Reading the interface of a minibinder designed against ACIAD0721

The starting design was a helical minibinder of 90 residues, set against the strands and neighboring loops of the UPF0339 protein ACIAD0721. Every structure and outcome described here came from a model's prediction, and none from an experiment.

Target sequence: MSGWYEISQAKDGQYRFVLKAGNGEIILTSELYKAKASAENGIASVQKNSSDDARYERLVAKNDKPYFNLKAANHQVIGTSQFYASEQSRDKGIESVKNNGTTATVKDLTG

Starting binder sequence: SEREREKDELIYEFFDLADELKNARSLRDIRRVARKIVRVIRELLRKFPERSVKNLMQGKIEKAKNRPPKDEYAEIKKRVFDELIEVAGQ

Computed backbone of the complex, before any changes:
Amino acid sequence: MSGWYEISQAKDGQYRFVLKAGNGEIILTSELYKAKASAENGIASVQKNSSDDARYERLVAKNDKPYFNLKAANHQVIGTSQFYASEQSRDKGIESVKNNGTTATVKDLTG
Amino acid sequence: SEREREKDELIYEFFDLADELKNARSLRDIRRVARKIVRVIRELLRKFPERSVKNLMQGKIEKAKNRPPKDEYAEIKKRVFDELIEVAGQ
């Protein structure tokens, strides 16, 4: 089962998207955008960049949990992962984003 | 399903509150929002105890902690976010 994006509107009126794997797990979360079109462009950027390993920034949080950012070619962060228990599970999360990020499926939860 | 809808609603509420805490501009608002976040975290942990939900909450809190506006409350917010990461990991 392939994943999908969800666009939603935050309470302050800004927009966000998430990428879900086929089981509904959120595997990537965007920044907030002032315009819906910007969130849609962010989705397109994930679709374009998610298969390129060079676009993944591997990080470790203060509590020693690994996570990652997905970046565009200009180094802008387009999405951030959950925390993982290990580098191995973080790398599986990257593979999940690679496998699901090229989906064309977008669920629009706005209005 | 109704359960999945409830989970998504709580996750999105949690996201909104974490961003509200990041942008809070008074001690009163920091305390008020932090209390709401604890309530939502505990409801998520009680109703949806899967590891992926815990990990998602901790990741969102870390992201919010690392990108606050520079203001006189930045250090207090950092400490509050550190406490919330621990709560979300229970």
């Amino acid at each position: 089962m392939s994943g999908w994006y969800e666009i939603s509107q935050a309470k302050d009126g800004q927009y966000r998207f998430v990428l879900k794997a086929g089981n509904g797990e959120i595997i990537l979360t965007s920044e907030l955008y002032k315009a819906k079109a910007s969130a849609e462009n962010g989705i397109a950027s994930v679709q374009k960049n998610s298969s390129d390993d060079a676009r993944y920034e591997r990080l470790v949080a203060k509590n020693d949990k690994p996570y990652f950012n997905l970046k565009a070619a200009n180094h802008q962060v387009i999405g951030t992962s959950q925390f993982y228990a290990s580098e191995q599970s973080r790398d599986k999360g990257i593979e999940s984003v690679k496998n699901n990020g090229t989906t064309a499926t977008v669920k629009d939860l706005t209005g | 399903s109704e359960r999945e809808r409830e989970k998504d609603e709580l996750i999105y509420e949690f996201f909104d509150l974490a961003d509200e805490l990041k942008n809070a501009r008074s001690l009163r608002d920091i305390r008020r929002v932090a209390r709401k976040i604890v309530r939502v975290i505990r409801e998520l942990l009680r109703k949806f105890p899967e590891r992926s939900v815990k990990n998602l909450m901790q990741g969102k809190i870390e992201k919010a902690k690392n990108r606050p506006p520079k203001d006189e409350y930045a250090e207090i917010k950092k400490r509050v976010f550190d406490e919330l990461i621990e709560v979300a990991g229970q």

The binder's first helix lay across the target's Glu6, Ala10, Lys11, Arg16, Lys20, Thr29 and Leu32. Its third helix ran past the target's Glu25, Ile26, Glu31, Lys65, Thr80, Gln82 and Phe83, while a loop and the fourth helix added salt bridges. Each step made one or two replacements in the running best, initially this design, and they were carried forward only if the variant came out ahead.

The first step was F15H, in the first helix, where the binder's Phe15 packed against the target's Arg16 and Thr29. After this replacement, the binder was predicted to bind more loosely. The variant had no reliable pose from which to read contacts. Histidine is smaller and more polar than phenylalanine, so it may have covered the nonpolar parts of those side chains less well.

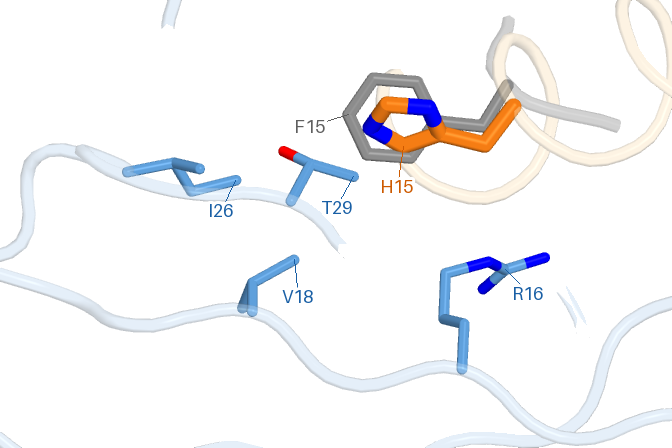
F15H is shown with the old side chain in gray, the new one in orange, and the target's Arg16, Val18, Ile26 and Thr29 in blue. The close-ups each come from a single predicted structure, whose polar contacts are dashed; some don't hold up in repeat predictions, and the text doesn't count them.

Next came D16K with D82E. The binder's Asp16 packed on the target's Ala10 and Lys11, hydrogen-bonded to the Lys11 backbone and formed a salt bridge with Arg16. In the fourth helix, Asp82 paired with the target's Lys62. The replacements were evaluated together, and the prediction was strongly unfavorable. No dependable pose emerged. Placing a positive charge beside the target's arginine was a plausible cause, though neither change was tried alone.

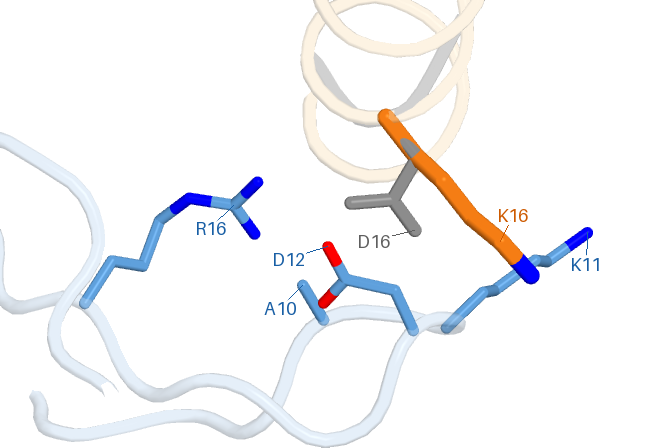
D16K, with the variant laid onto the earlier design's pose, is shown beside the target's Ala10, Lys11, Asp12 and Arg16.

R67L changed a binder loop residue, Arg67, that leaned on the target's Glu31 and formed a salt bridge with it. The replacement was expected to leave binding about as it was, and was not kept. Leucine made no lasting contact with the target, suggesting that the lost bridge had contributed little, as is common where water competes for the charges.

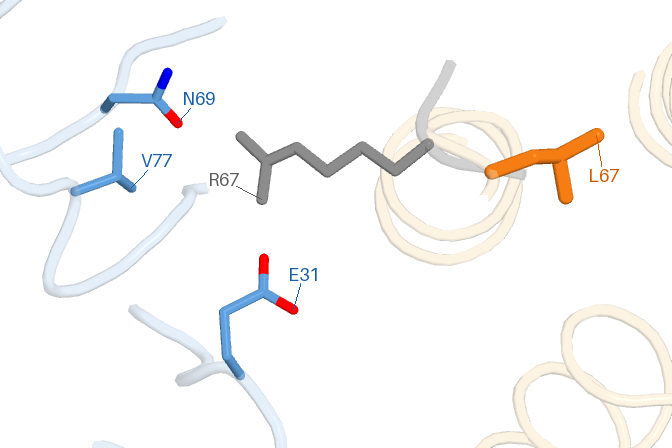
R67L is shown near the target's Glu31, Asn69 and Val77.

D16Y and R67Y then put tyrosines in place of the binder's partners for the target's Arg16 and Glu31. Predicted binding went down sharply, and the variant could not be placed with confidence. Since the binder's Arg67 had seemed dispensable, suspicion fell on the loss of Asp16, although a bulky ring in the loop could also have interfered.

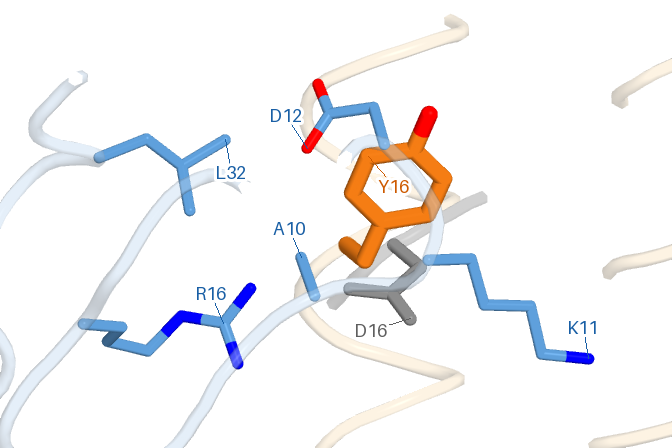
D16Y is shown among the target's Ala10, Lys11, Asp12, Arg16 and Leu32.

Y12W and F15L altered two rings on the first helix. The binder's Tyr12 hydrogen-bonded to the target's Glu6 and packed on Arg16, while Phe15 covered the target's Arg16 and Thr29. With both replacements, the complex was predicted to form less readily. The pose was again uncertain. Enlarging one ring and removing the other may have spoiled their shared fit around the arginine.

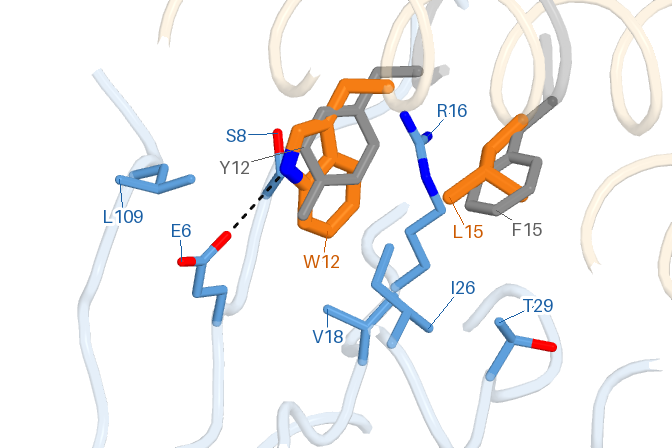
Y12W and F15L are shown with the target's Glu6, Ser8, Arg16, Val18 and Thr29.

R51Y and Q58N both lay in the third helix. The binder's Arg51 only grazed the target's Ala85, whereas Gln58 hydrogen-bonded to the target's Lys65 and packed on Phe83. Judged against the running best, this variant's modelled hold was looser. Tyr51 settled onto the target's Ala85, but the shorter Asn58 lost the hydrogen bond and scarcely reached Phe83. Elsewhere, the binder's Tyr12 gained contact with the target's Val18, while its Asp19 lost a salt bridge to Arg16 and its Lys63 lost a hydrogen bond to the Ser30 backbone. The losses presumably outweighed the gains.

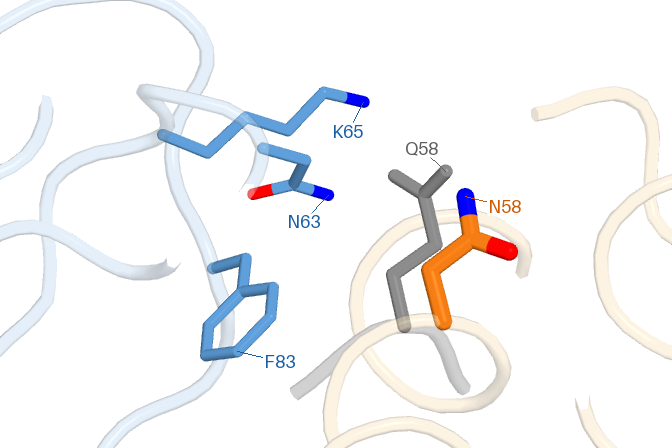
Q58N is shown beside the target's Asn63, Lys65 and Phe83.

S52H replaced a small third-helix residue, Ser52, that rested against the target's Glu25. After this replacement, the binder was predicted to bind tighter, and the variant became the running best. His52 touched the same glutamate and gained no new partner. Its ring may have offered a broader surface while staying polar enough for an acidic neighbor.

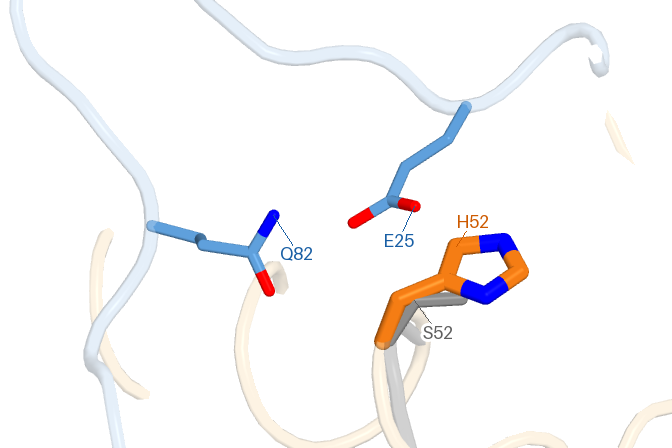
S52H is shown beside the target's Glu25 and Gln82.

The next step was Q58Y. In the running best, now carrying His52, the binder's Gln58 packed on the target's Phe83. The computed call on this replacement was unfavorable. Tyr58 touched both Lys65 and Phe83 of the target, so the added contact did not explain the result. Perhaps a rigid ring fitted less comfortably than a long, flexible chain.

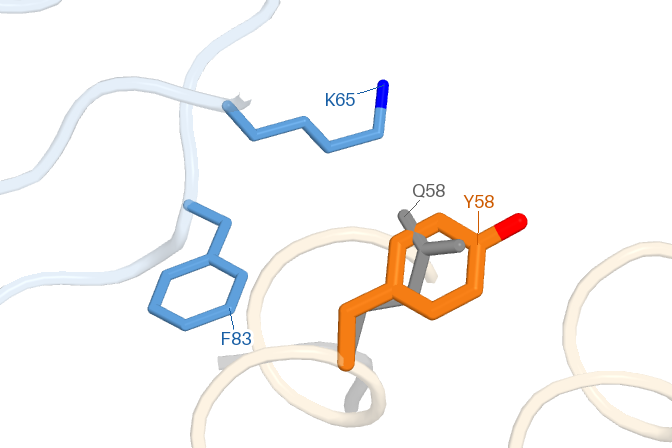
Q58Y is shown with the target's Lys65 and Phe83.

D19F and N55V involved both contacting helices. The binder's Asp19 packed on the target's Leu32. Its Asn55 lay against the target's Gln82 and Phe83, hydrogen-bonding to the Phe83 backbone through both its own backbone and its side chain. The pair was expected to weaken binding greatly. No trustworthy pose resulted. Valine branches close to the main chain and may have obstructed that close approach, but the new phenylalanine could also have been responsible.

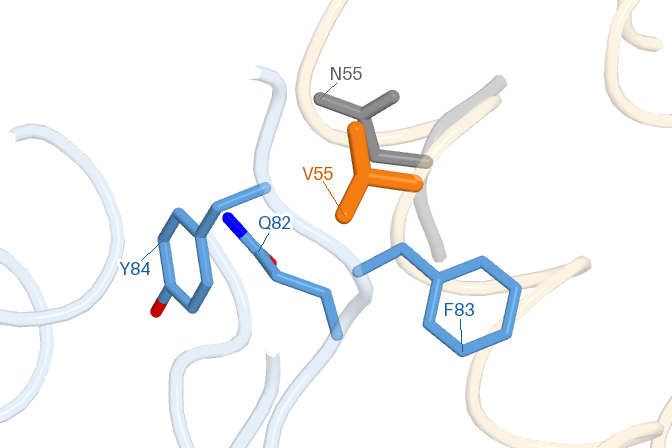
N55V is shown beside the target's Gln82, Phe83 and Tyr84.

H52K returned to the binder's His52, which packed on the target's Glu25. With lysine there, predicted binding went down. Lys52 still touched the glutamate but formed no salt bridge with it. An opposite charge was apparently not enough, and the flexible chain may have been a poorer fit than the compact ring.

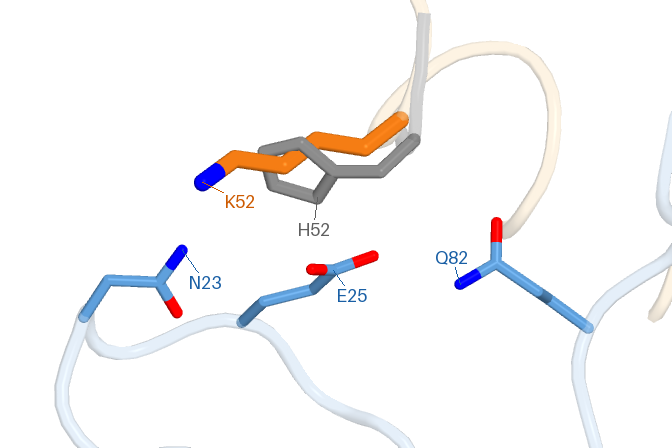
H52K is shown near the target's Asn23, Glu25 and Gln82.

Y12F and L56T followed. The binder's Tyr12 hydrogen-bonded to the target's Glu6 and lay on Arg16, and its Leu56 packed against the target's Ile26 and Gln82. With these replacements, the complex was expected to form less readily. Phe12 contacted the target's Arg16 and Val18 but had no hydroxyl for Glu6. Thr56 hydrogen-bonded to the target's Gln82 but no longer packed on Ile26. Either the lost polar link or the reduced nonpolar burial could have accounted for the decline.

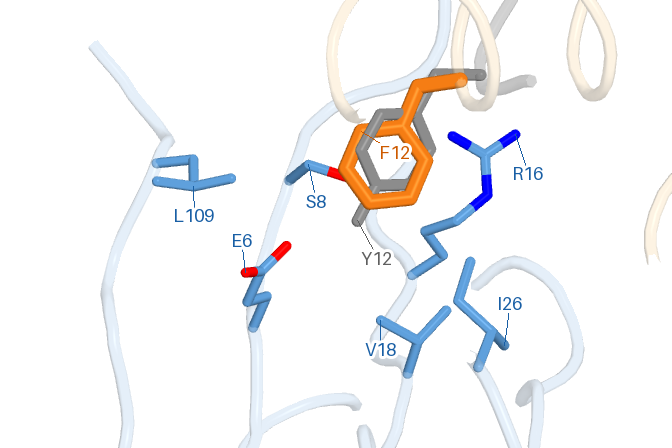
Y12F is shown with the target's Glu6, Ser8, Arg16 and Val18.

H52L put a nonpolar side chain where the binder's His52 met the target's Glu25. Compared with the running best, this variant's predicted hold was far looser. Leu52 still packed on the glutamate, and farther along the helix the binder's Lys63 lost its salt bridge to the target's Glu31. Leucine probably shielded Glu25 from water without offering a polar partner in return.

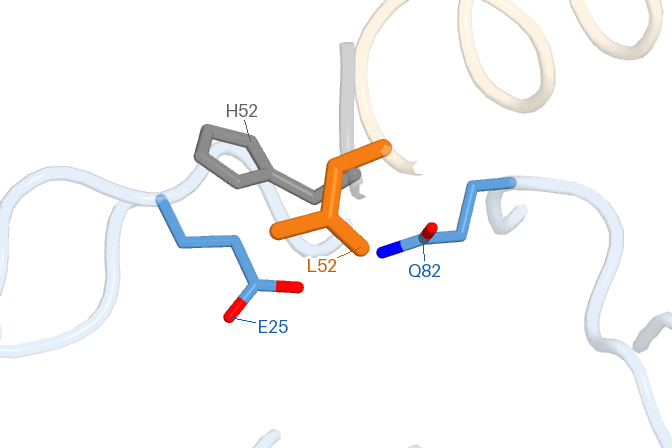
H52L is shown beside the target's Glu25 and Gln82.

Y12W was then made alone, replacing the binder tyrosine that bonded to the target's Glu6 and packed on Arg16. Afterward, the binder was predicted to bind much more loosely. Trp12 spread over the target's Ser8, Arg16 and Val18, but the hydrogen bond to Glu6 disappeared. As with phenylalanine, wider packing seemed a poor substitute for the hydroxyl, and the larger ring may also have crowded the site.

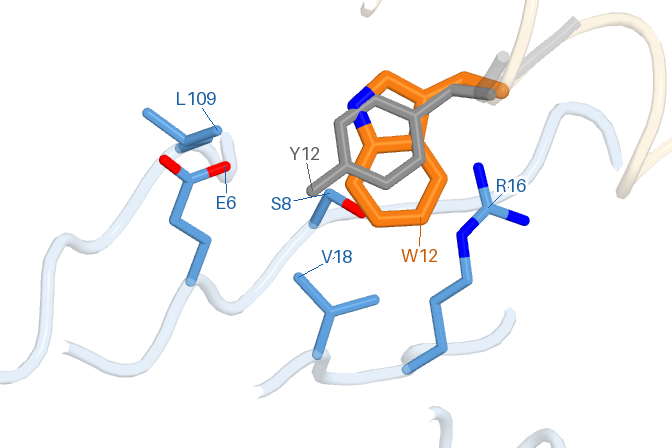
Y12W is shown with the target's Glu6, Ser8, Arg16, Val18 and Leu109.

L56V and E62K changed the third helix, where Leu56 packed on the target's Ile26 and Gln82, and Glu62 on the target's Ala61 and Phe83. The model's assessment of the pair was strongly unfavorable. Val56 hardly reached either partner, while the new lysine kept both of its own. The target's Phe83 also lost its main-chain hydrogen bond with the binder's Asn55 and its packing with Gln58. The shorter valine may have unseated the helix, though the charge reversal could have contributed.

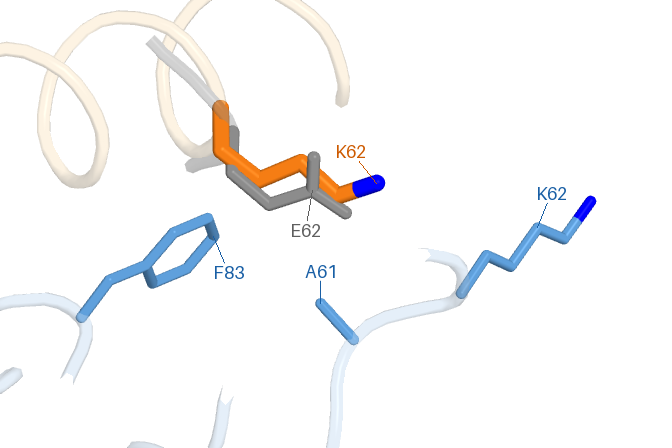
E62K is shown with the target's Ala61, Lys62 and Phe83.

N55G and G59V lay one helical turn apart. The binder's Asn55 packed on the target's Gln82 and Phe83 and hydrogen-bonded to the Phe83 backbone, while Gly59 just brushed Phe83. Together, the replacements were expected to improve binding greatly, and both joined His52 in the running best. Gly55 retained the hydrogen bond between main chains, and Val59 packed on the target's Gln82 and Phe83, although the binder's Asp19 lost touch with Leu32. Valine plausibly filled a gap while glycine let the helix sit close, but their separate contributions were unknown.

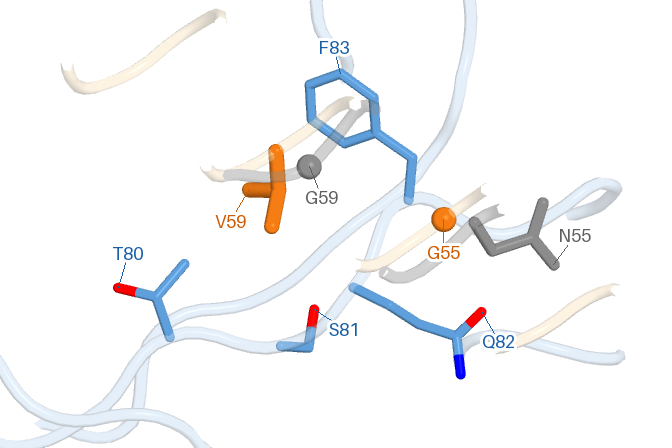
N55G and G59V are shown against the target's Thr80, Ser81, Gln82 and Phe83.

G55N was next combined with K63F. The binder's Gly55 bonded to the target's Phe83 backbone, and its Lys63 formed a salt bridge with the target's Glu31 while hydrogen-bonding to and packing on Thr80. Predicted binding fell steeply. Asn55 regained side-chain contacts with the target's Gln82 and Phe83, but the main-chain bond vanished and Val59 lost Gln82. Phe63 packed on the target's Tyr67 and Thr80 without lysine's polar links. New contacts from the binder's Tyr12 to Val18 and Gln58 to Lys65 did not appear to compensate. Crowding by asparagine and loss of the lysine were both possible causes.

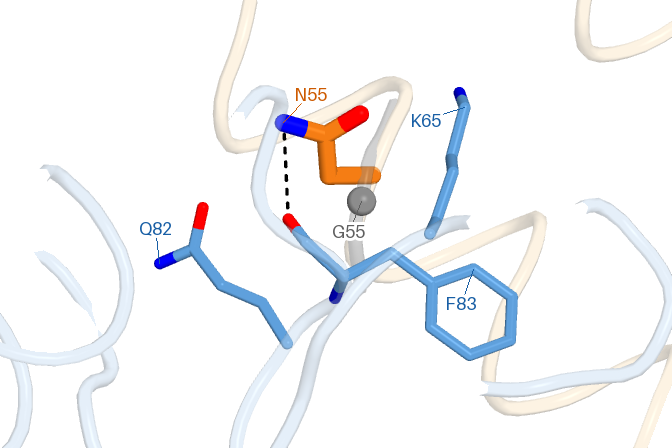
G55N is shown with the target's Lys65, Gln82 and Phe83.

N23D and Q58M changed the binder's Asn23, a first-helix residue without a persistent target contact, and Gln58, which packed on the target's Phe83. With both, the complex was predicted to form about as readily, so the running best stood. Asp23 likewise found no steady partner, and Met58 kept the packing on Phe83. Methionine resembles glutamine in length and flexibility, which may explain why it was tolerated.

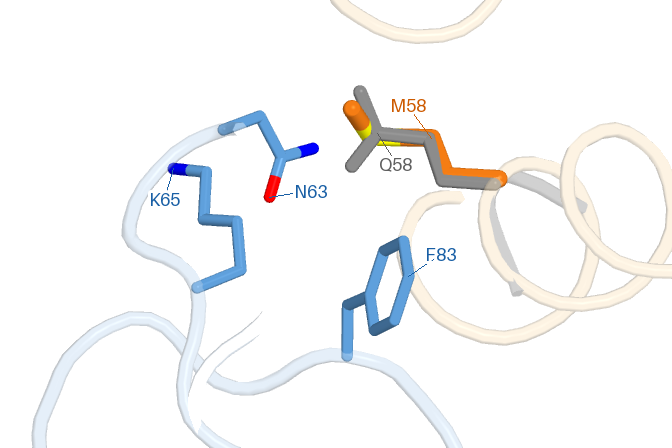
Q58M is shown beside the target's Asn63, Lys65 and Phe83.

The best design overall carried S52H, N55G and G59V. It had a confidently modelled interface and was predicted to bind far better than the starting design.

Final binder sequence: SEREREKDELIYEFFDLADELKNARSLRDIRRVARKIVRVIRELLRKFPERHVKGLMQVKIEKAKNRPPKDEYAEIKKRVFDELIEVAGQ

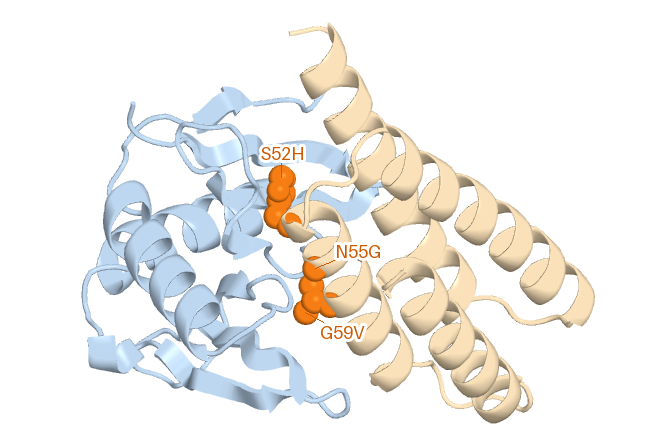
The whole final complex is shown with the target in pale blue, the binder in pale orange, and the side chains that differ from the start as orange spheres.

On the binder's first helix, the predictions favored tyrosine at 12 to reach the target's Glu6, phenylalanine at 15 over the target's Arg16 and Thr29, and aspartate at 16 to pair with that arginine. On the third helix, they favored histidine at 52 beside the target's Glu25, and glycine at 55 together with valine at 59 against the target's Gln82 and Phe83 loop. They also favored leucine at 56 to reach the target's Ile26, a long, flexible chain at 58, and lysine at 63 for the target's Glu31 and Thr80. Support for binder positions 16, 55, 56, 59 and 63 came only from paired replacements, and the arginine at 67 seemed optional.

The predictions argued against tryptophan at binder position 12, histidine at 15, leucine or lysine at 52 and tyrosine at 58, and more tentatively against removing the acid at 16 or shortening 56. Extra contacts alone were a poor guide, since the predictions favored packing that preserved the polar links and the main-chain hydrogen bond to the target's Phe83.